Engineer: A tryptophan lies among the hydrophobic strand residues of this site, on the outer-membrane lipoprotein carrier protein of Gammaproteobacteria.

The target sequence is: MKLHRFLLLLLMLSSSSLFAGDGARAHLDRFLDGLETLRAEFAQEVIDTETNQVSHSTGVFYLSRPNRFRWVYEGEYPRYIIADGKTIWLVEEDLQQVSQRSQKAVLEGTPAGLFAKKLDLDKEFEVKDVGQRMGLSWLRLRPRSEDSQFEQILLAFEGDKLSRMEMADRLGQVTRFDFFKMQRNLPLQDSLFRFVAPPGYDILDQ

The starting minibinder is: MTAEERKRKIARIDFYFDFFERLAKNDDDDDDYTKSLREYYKKQKERYENGSDEALERFLNRLNNFMMPLLFFFAIFYYLN

In silico complex, binder last:
Amino acid sequence: MKLHRFLLLLLMLSSSSLFAGDGARAHLDRFLDGLETLRAEFAQEVIDTETNQVSHSTGVFYLSRPNRFRWVYEGEYPRYIIADGKTIWLVEEDLQQVSQRSQKAVLEGTPAGLFAKKLDLDKEFEVKDVGQRMGLSWLRLRPRSEDSQFEQILLAFEGDKLSRMEMADRLGQVTRFDFFKMQRNLPLQDSLFRFVAPPGYDILDQ
Amino acid sequence: MTAEERKRKIARIDFYFDFFERLAKNDDDDDDYTKSLREYYKKQKERYENGSDEALERFLNRLNNFMMPLLFFFAIFYYLN
């Protein structure tokens, strides 16, 4: 091994340490630490970078440990994803259609089992604090796996709150979330995480 | 849409189902969820490969709207575990 390549590798590892205590990585760690519930409003853009076509969506999501969430795309015909702790419900109001899937198969599956023993982001991603822009602290994640579906993920923090997320995939699509009115650890009603299909809906049982 | 644009959109649908299949394959490819996902994908593949551009666009939009919350939720569980 050439000495200068070894030294460059050591410098890269040291640079990651230099940003861990006071930069965007520290904001991420504090955002996740002790997180039990989360509520936020969002604006989503899906951008095709070759044609510049943009799809806009807005909505709200709720998360409650363990294993419960409600994700709602608002509009004339709302679309929902609800995890109630046992089942994930996929609801299309415009089609009056509900799909259901075992939550165990989806959420206790192996991305968590493969990665979860140590929540070391650096094992899965090359992590770089890319500084402040527009009043936000930015963290860049590049997957280390060549088989990853993502080319790059950007996280932007306002203090310890996640304000923006951008995901660039390898096919030229960028998905951007802007989060608003984010609230950590507020009590949430259990009814947010329940779903009962209305009469007349098509139910696609898994 | 152009033929190239249509080809890219089809590749994106395949990309999403490849991701779902990898999530489902952890211990046993024979479970009911994995089998149901493969059947759903086969049905949709026939529809969007032989269907109109509008049908393809609608299907891709549904996948984007369901796929992104699942990816975000998995990311949260990865770091909270």

Analyst: Every structure and binding effect discussed here is predicted by computation, not measured. The binder's helix 3 sets P69 and F72 against that tryptophan, W71, while helix 1 reaches the target's E50 and D169.

Engineer: What does E5D/F74A do to the binder?

Analyst: Predicted affinity is about the same, so the parent sequence, our best so far, stays. In helix 1, the shorter D5 loses a hydrogen bond to target Q53. In helix 3, A74 gives up the ring's contact with target V106 and L107. Neither contact seems essential here.

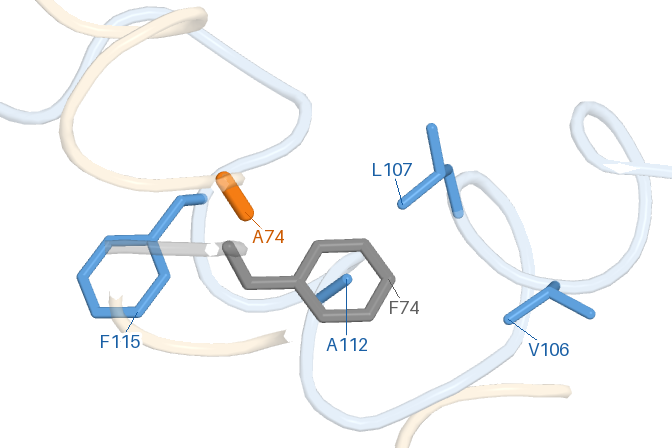
F74A is shown with the old side chain gray, the new one orange, and target V106, L107, A112 and F115 blue. Only one of the repeated predictions is pictured each time, with dashes for its possible hydrogen bonds; a bond that most other predictions lack is treated as absent in the text.

Engineer: And Y78W/L80A, at the end of helix 3?

Analyst: Predicted binding is essentially unchanged, and neither swap is kept. The larger W78 rests against target F115, which tyrosine only grazes, while A80 loses target L32 and a backbone hydrogen bond to R65. Gain and loss may cancel.

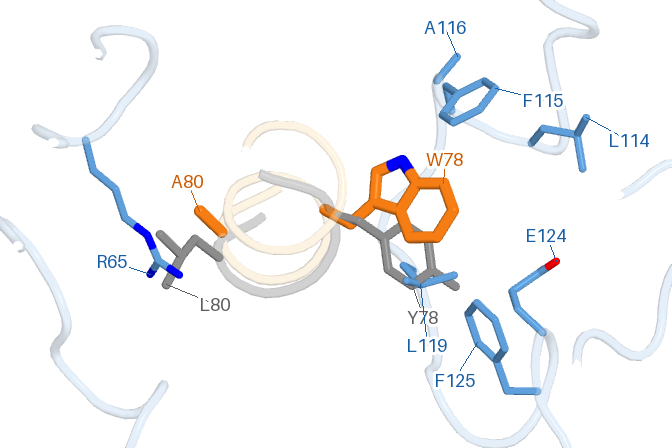
Y78W/L80A appears with target R65, F115 and A116.

Engineer: What about E5D/Y79F?

Analyst: It ties in silico, so the parent sequence stands. D5 again loses target Q53. Lacking the hydroxyl, F79 nestles among target L28, L32 and L121 in a shifted pose, but the added hydrophobic contact brings the pair no net benefit.

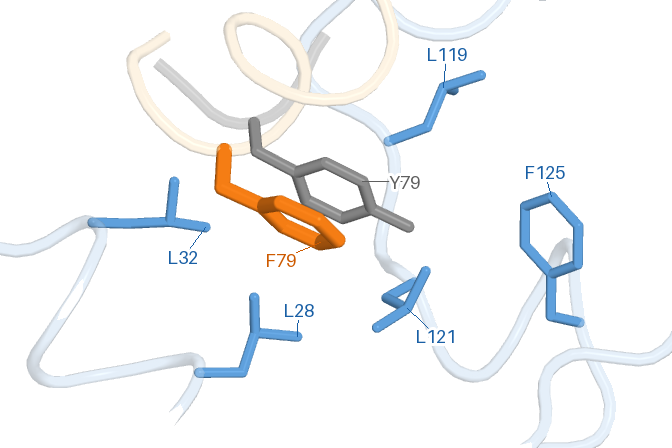
Y79F is drawn with target L28, L32 and L121.

Engineer: How does R12Q/N65H fare?

Analyst: Predicted affinity is higher, and this becomes the parent sequence. In helix 1, Q12 replaces a salt bridge to target D169 with a hydrogen bond. In helix 3, H65 keeps target Y73 and adds hydrogen bonds to S57 and R79. A polar ring plausibly suits that mixed aromatic and polar patch, though this step isolates neither swap.

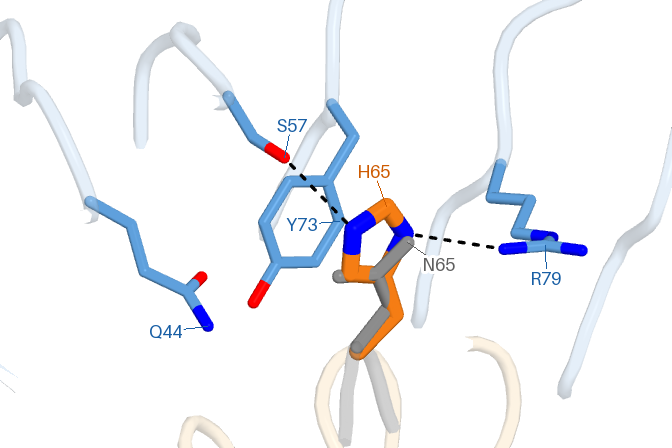
N65H is shown with target S57, Y73 and R79.

Engineer: What comes of E5Q/F77E?

Analyst: Predicted binding is far stronger, and both swaps carry forward. Q5 lies against target T51 and removes a negative charge near D48. Where F77 leans on target L63 and N67, E77 forms a salt bridge with R65 and a hydrogen bond to the N67 backbone. Both changes appear to improve the charge match.

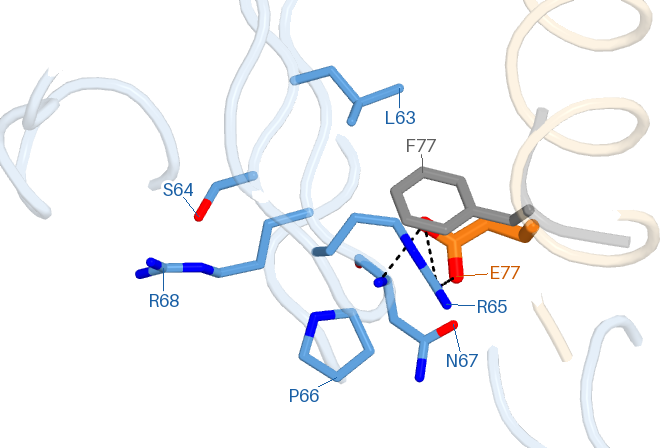
F77E appears with target L63, R65, P66 and N67.

Engineer: And L23T, in helix 1?

Analyst: It underperforms badly in silico and is dropped. T23 still touches target V106 and adds T110, so local contacts don't explain the fall. Elsewhere, binder N64 loses hydrogen bonds to target Q44 and T175, which may contribute.

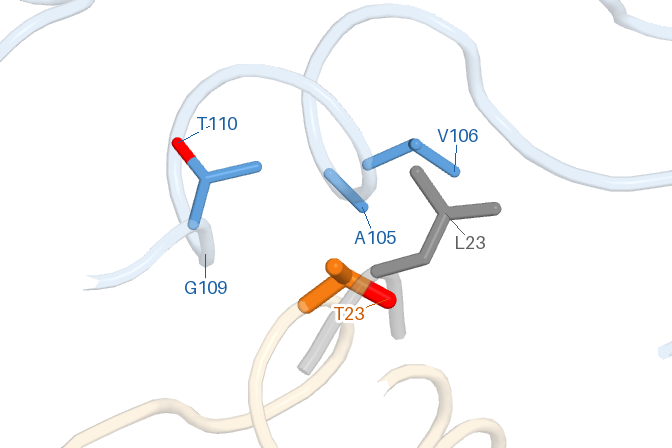
L23T is drawn with target V106 and T110.

Engineer: What happens with E77K?

Analyst: That swap is predicted to diminish binding sharply, so E77 stays. Lysine loses the salt bridge and the hydrogen bond, and only brushes target P66 and N67. Its positive charge is probably unwelcome beside target R65.

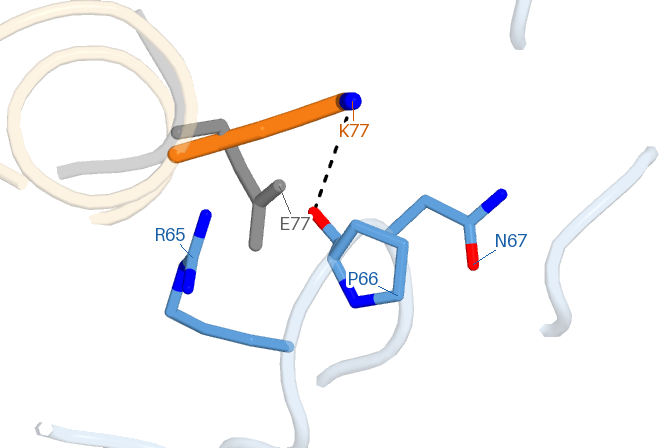
E77K is shown with target R65, P66 and N67.

Engineer: And E77F?

Analyst: Predicted affinity is much lower, and the parent sequence holds. The ring touches target R65 and N67 but cannot make glutamate's polar bonds. Because Q5 remains, this reversal isolates position 77 and shows that glutamate itself matters to the prediction.

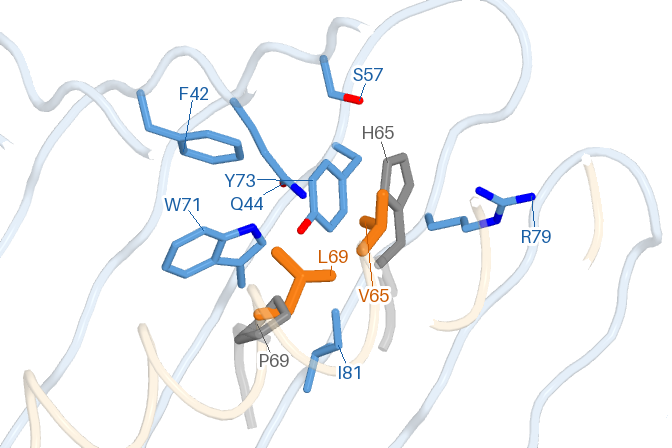
H65V/P69L is laid onto the earlier design's pose, with target S57, W71, Y73, R79 and I81.

Engineer: That passes over a step: H65V/P69L, in helix 3, comes between E77K and E77F. How does it fare?

Analyst: It is far inferior by the score to the same parent sequence, and is discarded. No reliable pose emerges, so its new contacts are unknown. Valine cannot make histidine's hydrogen bonds to target S57 and R79, and leucine may fit poorly where proline meets target F69, W71, Y73 and I81. Either swap could be responsible, whereas the E77F step that follows has only one candidate.

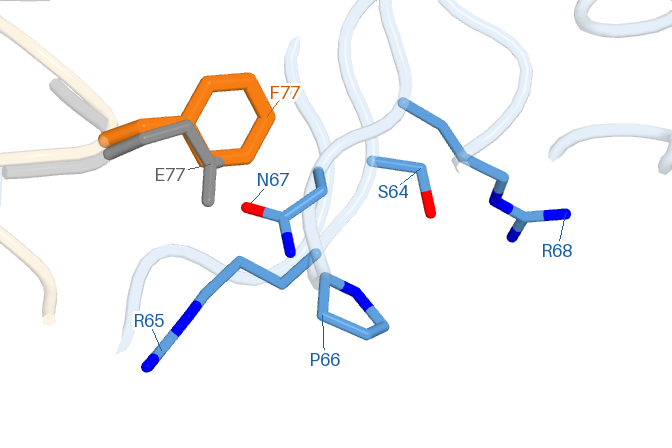
E77F appears with target R65, P66 and N67.

Engineer: What does F15V do, in helix 1?

Analyst: It is predicted to boost binding and joins the parent sequence. The smaller V15 keeps contact with target Q149 but gives up F150 and D169. Meanwhile, binder H65 regains a backbone hydrogen bond to target Y73, and binder Y78 reaches target V106. Less bulk may let helix 3 settle better, though the local contacts alone don't explain the gain.

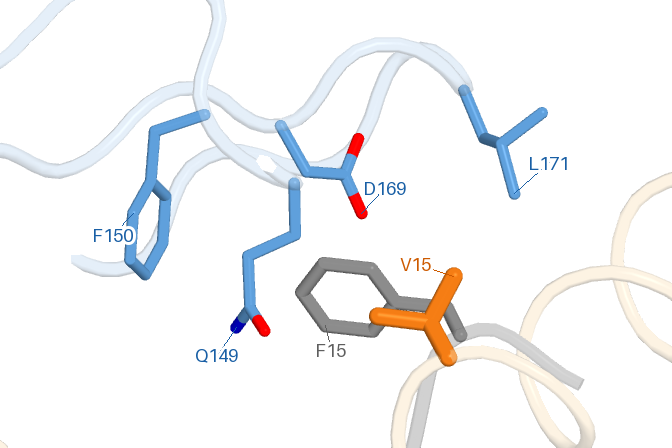
F15V is drawn with target Q149, F150 and D169.

Engineer: How about L70F/A75F, in helix 3?

Analyst: Predicted binding is much weaker, so neither is kept. F70 adds target F69, L90 and V106 to its neighbours, and F75 trades target F115 for L121, L141, L155 and M165. The pose shifts, and binder F19 and R22 lose contacts with the target loop from A112 to L114. The added bulk may push helix 1 out of place.

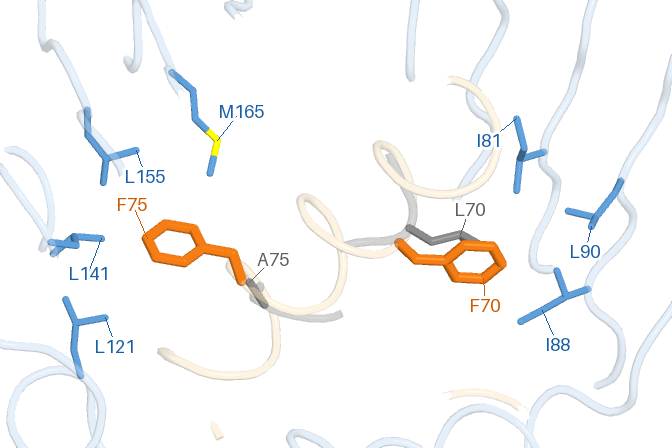
L70F/A75F is shown with target I81, I88, L90, L121 and M165.

Engineer: And D27Y/R62L?

Analyst: The pair underperforms heavily in silico and is set aside. Y27, in a binder loop, finds target K117, where aspartate has no steady partner. In helix 3, L62 loses arginine's salt bridge to target E92, and the pose shifts. That lost charge pair is a plausible cause, but it isn't isolated.

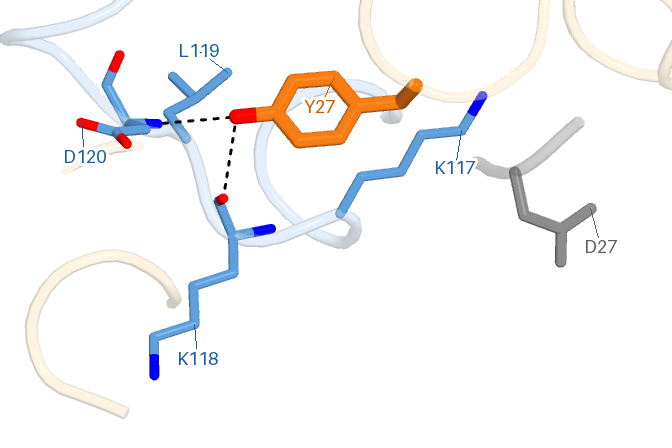
D27Y appears near target K117 and K118, with the old binder laid onto the new pose.

Engineer: What about R8K, in helix 1?

Analyst: Predicted affinity holds level, and R8 stays. Lysine preserves the salt bridge to target E50, suggesting that either positive side chain serves.

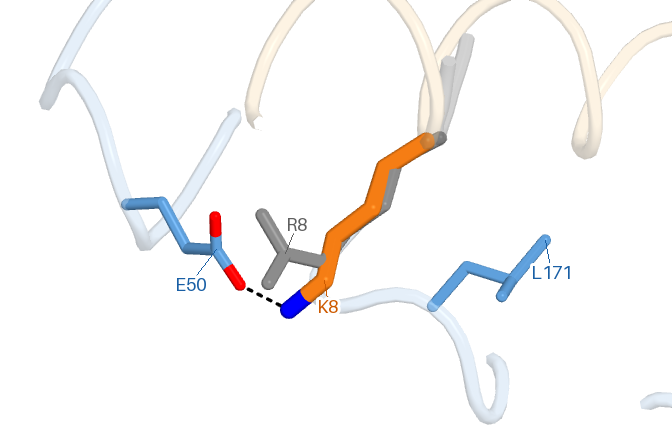
R8K is drawn with target E50 and L171.

Engineer: How does N64Q/L80G turn out?

Analyst: Predicted affinity is far lower, and the parent sequence is retained. The longer Q64 touches target V46 but loses the hydrogen bonds to Q44 and T175. G80 abandons target L32, L35 and R65, and may loosen the end of helix 3. The earlier tolerance of L80A hints that position 64 matters more, but that is a different swap in a different background.

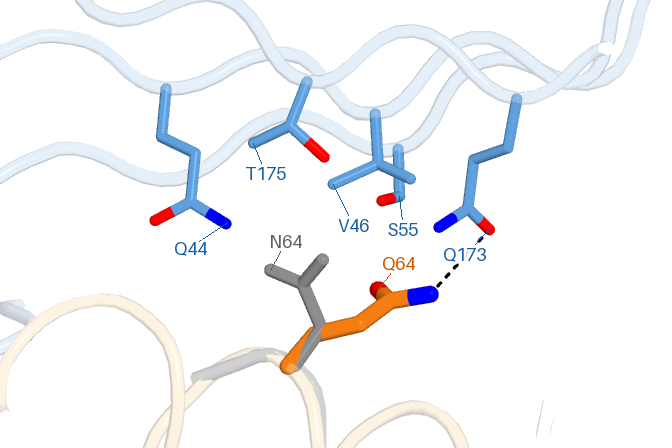
N64Q is shown with target Q44, V46 and T175.

Engineer: And Y40E/A75F?

Analyst: It is inferior by the score and isn't kept. Position 40, in helix 2, has no stable target contact either way. F75 keeps target F115 and adds L28, while binder R22 loses target A112 and G113. Both steps containing A75F disturb that loop contact, which casts suspicion on the ring, although it never appears alone.

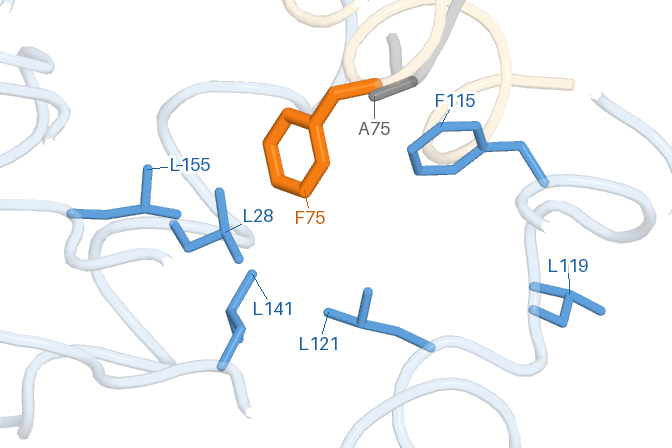
A75F appears with target L28, F115 and L121.

Engineer: Which design is best overall?

Analyst: The one carrying E5Q/R12Q/F15V/N65H/F77E, which far outperforms the start in silico and has a confidently predicted interface.

Its sequence is: MTAEQRKRKIAQIDVYFDFFERLAKNDDDDDDYTKSLREYYKKQKERYENGSDEALERFLNRLNHFMMPLLFFFAIEYYLN

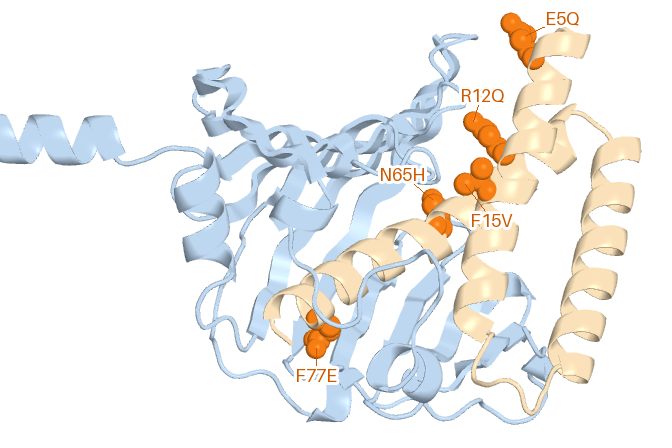
The whole final complex shows the target pale blue, the binder pale orange, and the side chains of E5Q/R12Q/F15V/N65H/F77E as orange spheres.

Engineer: So what does this target want from a binder?

Analyst: The predictions favor a hydrophobic helix flanked by well-matched polar groups. Binder F66, M68, P69, F72 and F73 cover the target's strands around W71. The clearest preference is glutamate at binder position 77, facing target R65, rather than lysine or phenylalanine. Valine is favored over phenylalanine at 15, leucine over threonine at 23, and either arginine or lysine suits 8.

Paired swaps suggest, less firmly, hydrogen-bonding N64 and H65, compact P69, positive R62 opposite target E92, and a neutral residue at 5 near target D48. They also argue against extra bulk at binder positions 70 and 75, where larger rings touch more of the target, yet the designs carrying them have weaker predicted binding.